Designing a minibinder for a MarR family transcriptional regulator

The target was a MarR family transcriptional regulator from Bacillota.

Target sequence: MDFHSKDVNDIFANLDKKVGIVFRHQMLMSVYQSIPRDYDLGFFMSEVEIHALGFIQKEPGMTAKRLGQLTYRTKGTISSMLSHLEKEGFLEQRINPENMRERRLYLTSKGEFVCEQHDAFDRRTTYNYLMEAAKHCTLEEINGFFKVTHYRSEYFEKVIEEEKAKYSASQKKAKQSDD

Starting binder sequence: MSDEKLPPESRPIFKELGKELVAEYKVKEAKRIAAGGKYAVALPHTQQNIRMLEATVKKIEEDEAEDAA

Predicted starting complex, target first:
Amino acid sequence: MDFHSKDVNDIFANLDKKVGIVFRHQMLMSVYQSIPRDYDLGFFMSEVEIHALGFIQKEPGMTAKRLGQLTYRTKGTISSMLSHLEKEGFLEQRINPENMRERRLYLTSKGEFVCEQHDAFDRRTTYNYLMEAAKHCTLEEINGFFKVTHYRSEYFEKVIEEEKAKYSASQKKAKQSDD
Amino acid sequence: MSDEKLPPESRPIFKELGKELVAEYKVKEAKRIAAGGKYAVALPHTQQNIRMLEATVKKIEEDEAEDAA
């Protein structure tokens, strides 16, 4: 796609191609984050796992429910991942004696090491990919991407709950009609 | 990384950031050496990254010198 043409200056020109660029990026990042890699650790982990540890590092004692909300993942997916991370020694799950259904999450020293290494890895890889982008984009365009992404995320955060509610109501209405 | 040069207006900021990253990784290297055996498996990664970041900064400096000539 030629970003220097007249069509790039028209926000709605070639919109299907522009949407395709965003969609392709989303698919690639999903795959990348799921592949186990060595993030300067000496062993392999997925970025999905490391990000979960990062949330726990920032809010020690958080619940599994809280982590699921922050990561937009189901209870079952979170439970499976936490069991694996605990087995491998990255975190501990402690049952709240005042509420036996509540698990509070704490990093081990191994979990803290992973977060430290990944933070440095992220700063380095962000530096590298932004430098590659700067060969083709202005710094203003690069900052514009972050700004647009911020507001796009806020928009869809609100819409996700609305669309779930619409579907839920649709299924309930269809079920009542059959009765 | 491509071999293409950074635009001249971008070089100062990426050079500065690259040097800051080198300094950060050298602090991490010193911590790993001082700590000894615990997590020492990560030391070769840190040292390799220092070398790569230094090469990246050197490339930017070389491009500046080439274009000034």

All structures and effects described here were predicted by computation, and none was measured in an experiment.

1. The double swap K5G/Y39F ranked about level with the starting design. Binder K5, in the N-terminal loop, had only grazed target K135, and glycine did the same. Binder Y39, in the loop between the helices, had rested on target F113 and made a hydrogen bond to the backbone of K110. Phenylalanine, lacking the hydroxyl, gave up that bond but lay against both residues. Elsewhere, binder K31 gained a salt bridge to target E116, while binder M1 lost its packing. The starting design stayed in place.

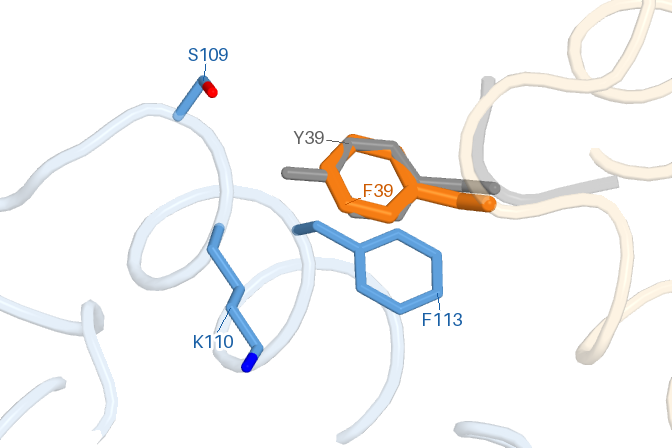
Y39F beside target S109, K110 and F113, with the old side chain in gray, the new one in orange and target residues in blue. In every panel, a dashed line is a polar contact in that particular model; the text follows the consensus of the predictions, so the two can differ.

2. L17Q/R32N, both in helix 1, came out ahead in the prediction. Glutamine at binder position 17 packed against target Y127, as leucine had. Binder R32 had leaned on target F113 and formed a salt bridge with E116, whereas the shorter asparagine held no lasting contact. Binder K31 took over the pairing with E116, and binder Y39 lost its bond to target K110. The replacement bridge may have made the arginine dispensable, but these contacts do not explain a gain. Both swaps were carried forward.

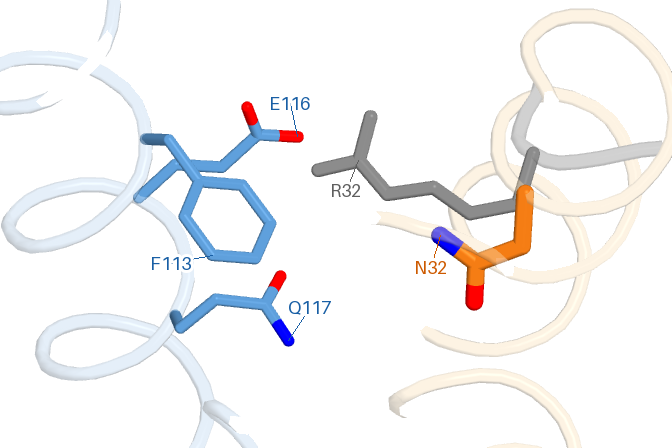
R32N with target F113, E116 and Q117.

3. With F14P/Y25T, the design ranked far worse than the best so far and could no longer be placed reliably on the target. Both swaps removed aromatic rings from helix 1. Binder F14 had nestled among target Y127, L130, M131 and A134. Binder Y25 had packed against target A120 and R124, with hydrogen bonds to the backbone of the former and to the latter. Proline tends to disrupt a helix, and threonine has little of tyrosine's reach, so either swap could have done the damage. Neither was kept.

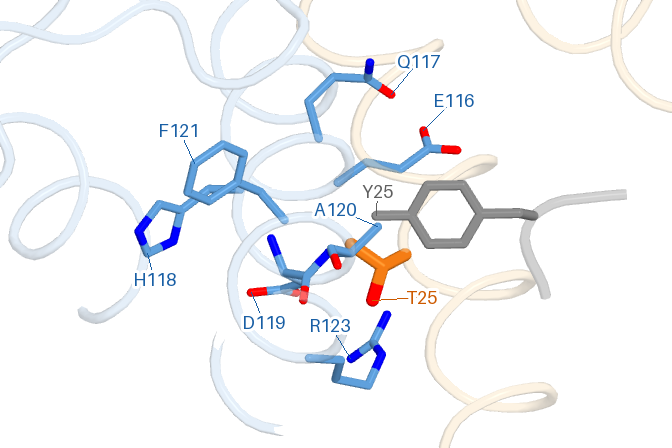
Y25T, with the variant laid onto the earlier design's pose, near target residues including A120, F121 and R123.

4. F14A/Q17T brought a large predicted loss. Alanine at binder position 14 preserved a backbone hydrogen bond to target Y127 but none of the ring's packing against Y127, L130, M131 and A134. Threonine at position 17 still touched Y127, as glutamine had. Small shifts followed, with binder I60 replacing T56 against target M131. The emptied hydrophobic patch was the likeliest cause, although the threonine may have contributed. The round 2 design remained the best so far.

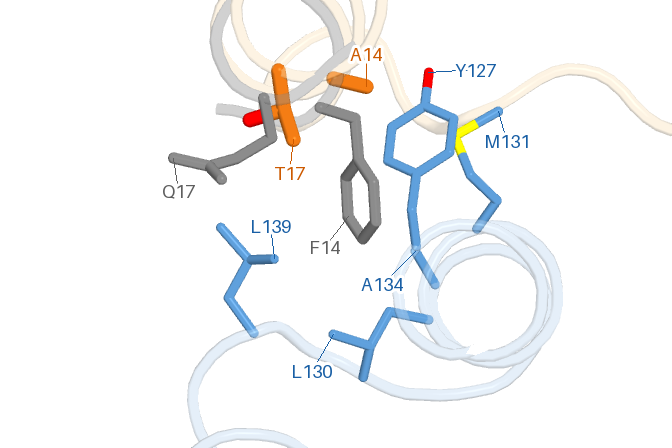
F14A and Q17T with target Y127, L130, M131, A134 and L139.

5. The ranking hardly moved with S10A/M52E. Binder S10, early in helix 1, had sat against target L139, and alanine only brushed L139 and A134. Position 52, in helix 2, had no stable contact with the target as either methionine or glutamate. Binder E4 and P7 picked up contacts with target K135 and A134, respectively, without an evident benefit. The pair was set aside.

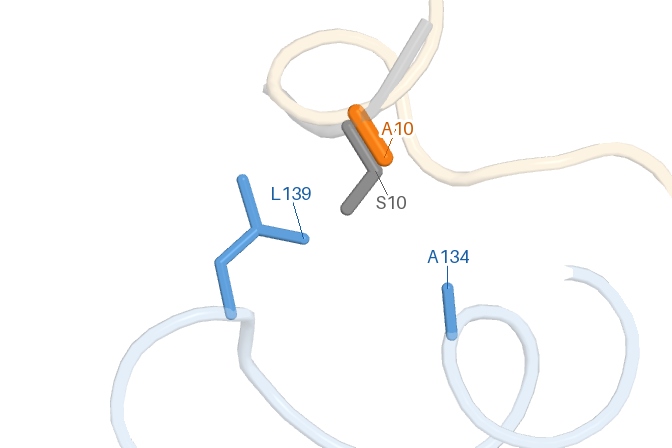
S10A next to target A134 and L139.

6. K28I/H45Y scored above the best design so far. Binder K28, in helix 1, had made a hydrogen bond to target Q117 and packed on A120, while isoleucine only skimmed those residues and E116. In helix 2, tyrosine at position 45 lay against target D40, just as histidine had. Binder K31 added packing to its salt bridge with target E116. A snugger K31 or the broader ring at position 45 might have helped, but the contacts offered no clear explanation. Both swaps stayed in the design.

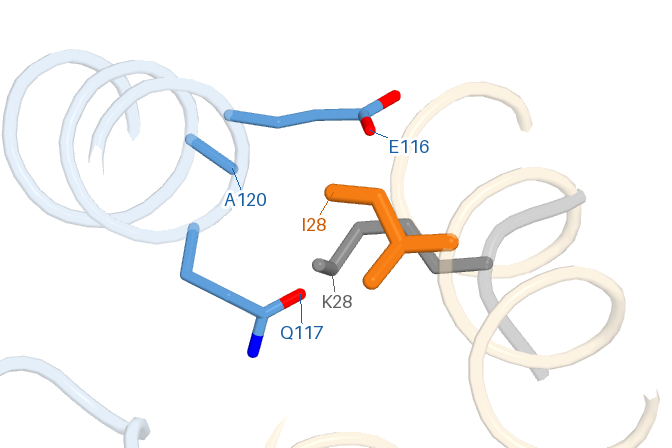
K28I with target E116, Q117 and A120.

7. I13F/M52E made no real difference to the prediction. Binder I13, in helix 1, had packed against target L139, and phenylalanine did so too, without reaching a new partner. Glutamate at position 52 again found no steady contact. The extra ring apparently had little to add at this edge of the hydrophobic patch, and the round 6 design was retained.

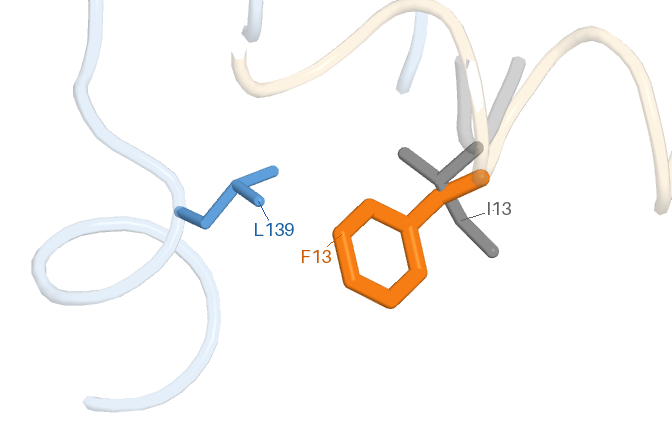
I13F against target L139.

8. The next round, K31E/N49D, ranked worse. Binder K31 had formed a salt bridge with target E116, so glutamate put two negative charges close together. Binder N49, in helix 2, had made a hydrogen bond to target D40 while packing against R124. Aspartate gained a salt bridge to R124 but lost the bond to D40, which is itself acidic. Binder V41 and A42 also came away from target G42 and F113. Unfavorable charge pairing was a plausible cause at either position, and both swaps were dropped.

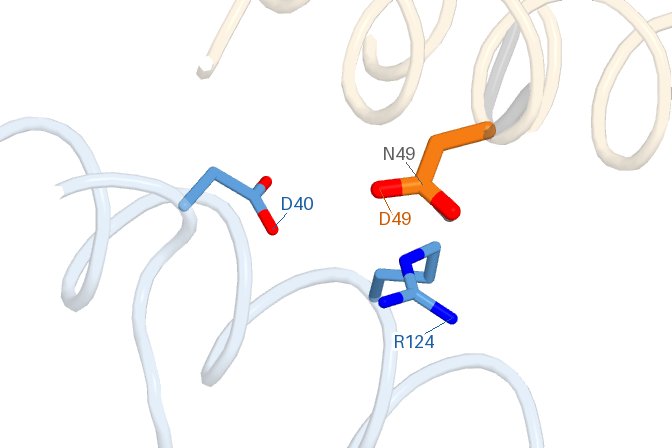
N49D with target D40 and R124.

9. G18L/N49R came out behind in the prediction. Arginine at binder position 49 formed a salt bridge with target D40 but placed its positive charge beside R124, mirroring the likely conflict with aspartate. A neutral amide may therefore suit this spot between opposite charges. In helix 1, binder G18 had been in faint contact with target Y127, and leucine reached M131 instead. Binder F14 lost its hold on target Y127 and binder L6 left target A134, hinting that the added bulk crowded the patch. New hydrogen bonds from binder Q17, Y25 and K38 did not make up the difference, and the pair was discarded.

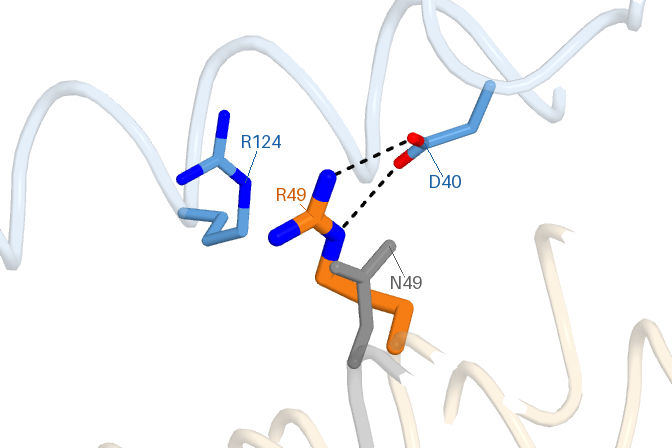
N49R with target D40 and R124.

10. S10I/F14L scored below the best design so far. Isoleucine at binder position 10 added target A134 to the L139 contact that serine had made. Leucine at position 14 held on to target Y127 and M131 but, unlike phenylalanine, missed L130 and A134. Binder M1 and S2 also lost contacts with target N128 and E132. The loss was milder than in the rounds with proline or alanine at position 14, consistent with leucine partly filling the space, though each of those variants carried a different second swap. Neither change was adopted.

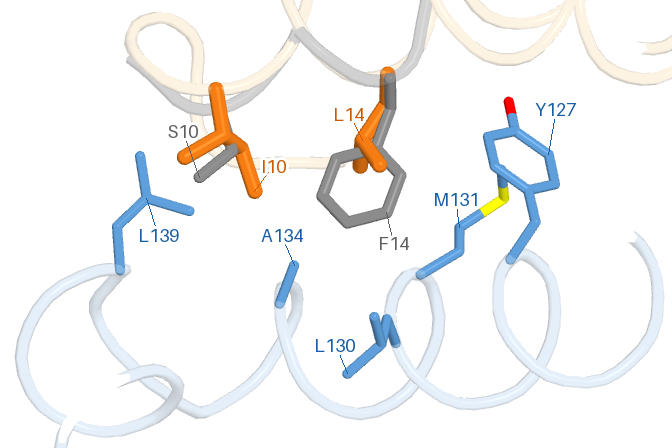
F14L and S10I with target Y127, L130, M131, A134 and L139.

11. Two swaps in the N-terminal loop, E4K/L6E, gave a predicted loss. Binder E4 had made a hydrogen bond to target H136, whereas lysine only grazed H136 and K135. Binder L6 had packed against target M131 and A134, and glutamate made just glancing contact with A134 and K135. Binder M1 and S2 again lost contacts with target N128 and E132. Putting a charge on a nonpolar surface and removing a hydrogen bond could each have loosened the loop, so the original residues stayed.

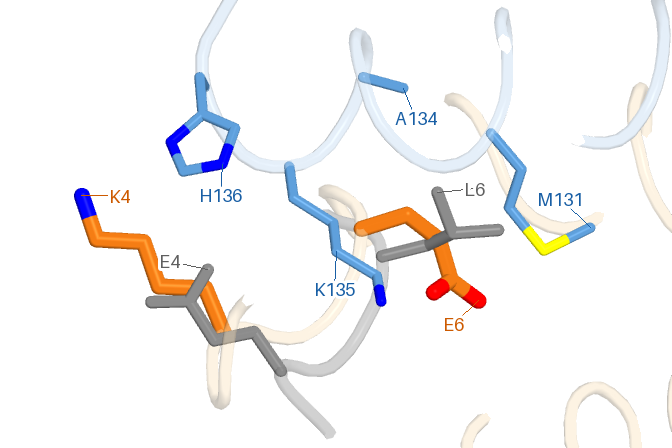
L6E and E4K with target M131, A134, K135 and H136.

12. N32L/Y45H ranked about the same as the best design so far. Binder N32 had been only lightly touching target F113 and Q117, and leucine settled onto F113. Histidine, restored at position 45, lay against target D40 as tyrosine had. Binder K38 gained a hydrogen bond to target S109, while binder K31 lost its packing on target E116. Either both swaps mattered little or their effects canceled, so this round could not settle which swap had helped in round 6. The design was left as it was.

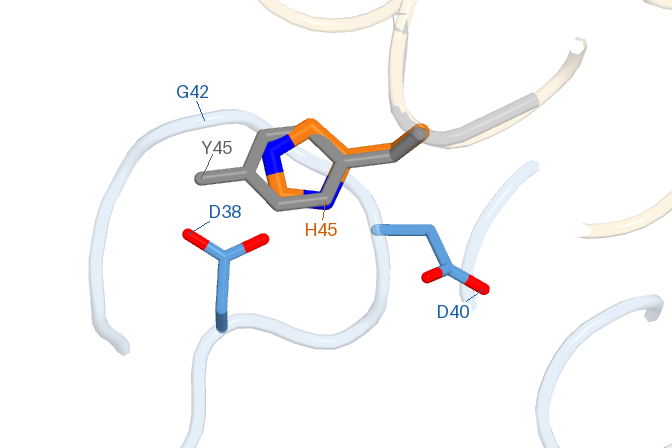
Y45H near target D38, D40 and G42.

13. The prediction was essentially unchanged by I13F/E20Q. Phenylalanine at binder position 13 once more matched isoleucine's contact with target L139. Position 20, also in helix 1, had no lasting partner on the target with or without its charge. The bond between binder K38 and target S109 reappeared, again without a gain in rank. These swaps were not carried forward.

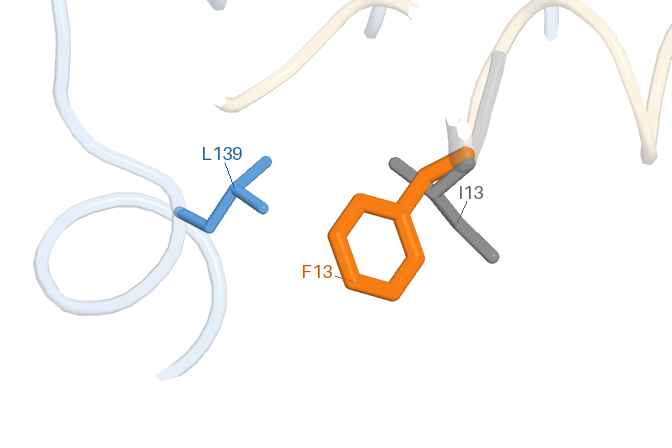
I13F beside target L139.

14. E20Y/Y45R came out even with the best design so far. Tyrosine at binder position 20 engaged the target no more than glutamate had. Arginine at position 45 preserved the packing on target D40 and added a salt bridge to D38, while binder L21 lost contact with target R124. A positive charge is a natural match for this acidic loop, but exposed salt bridges compete with water, which may be why no benefit showed. The round 6 design still stood.

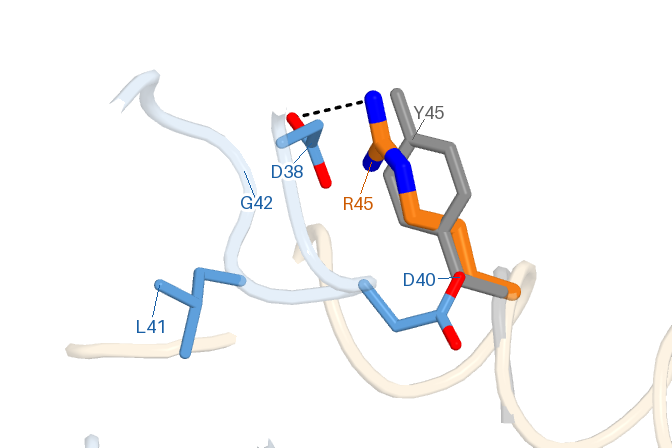
Y45R with target D38, D40, L41 and G42.

15. P44E/M52E, both in helix 2, ranked better. Neither binder position made steady contact with the target before or after. Nearby, binder A42 gained packing on target L41 and binder Y45 on target D38, while binder T56 slipped off target Y127. M52E had appeared in two rounds with no net change, which pointed toward P44E without isolating it. Replacing proline may have let the start of helix 2 sit more comfortably against the target's loop. Both swaps were kept.

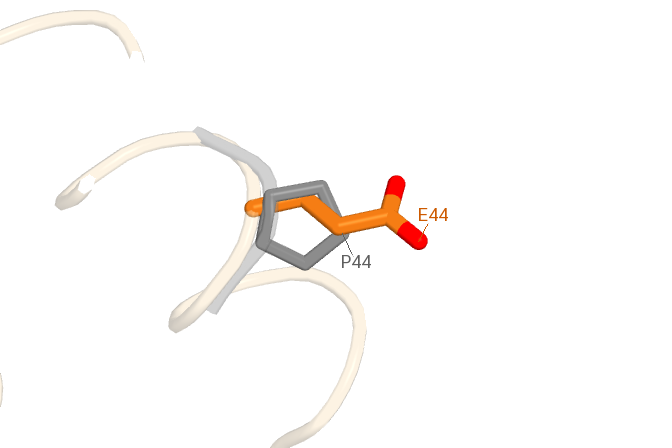
P44E, with no target residue close enough to be drawn.

16. K5S/E9D scored on a par with the best design so far. Binder position 5, in the N-terminal loop, merely brushed target K135 as lysine or serine. Position 9, in helix 1, did the same with target L139 as glutamate or aspartate. Binder E4 gained a backbone hydrogen bond to target K135 as binder S2 lost a bond to it. Both swapped positions seemed peripheral, and the pair was not kept.

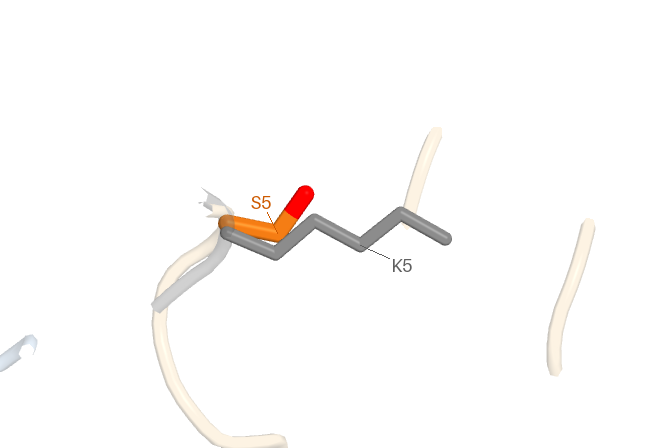
K5S, with no target residue near enough to be shown.

The best design overall came from round 15 and carried L17Q/K28I/R32N/P44E/H45Y/M52E. It ranked far better than the start, and its interface was modelled with confidence.

Final binder sequence: MSDEKLPPESRPIFKEQGKELVAEYKVIEAKNIAAGGKYAVALEYTQQNIRELEATVKKIEEDEAEDAA

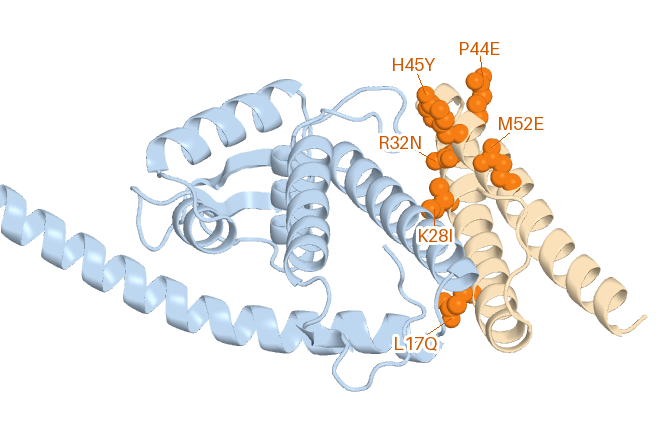
The whole final complex, with the target in pale blue, the binder in pale orange and the side chains that differ from the start as orange spheres.

The predictions favor a binder that covers the hydrophobic patch of target Y127, L130, M131 and A134, with an aromatic ring at binder position 14 and a nonpolar side chain at position 6. Binder L21 and Y25 extended the packing toward target A120 and R124, and binder E24 paired with target R123. A positive charge at position 31 appears to suit target E116, and a neutral amide at position 49 fits between target D40 and R124. Binder positions 5, 13, 20, 45 and 52 seemed tolerant.

Because swaps came in pairs, the cautions are inferences. The predictions argue against proline or a smaller side chain at binder position 14, shortening Y25, adding bulk at position 18, putting a charge at position 6 or 49, and reversing the charge at position 4 or 31.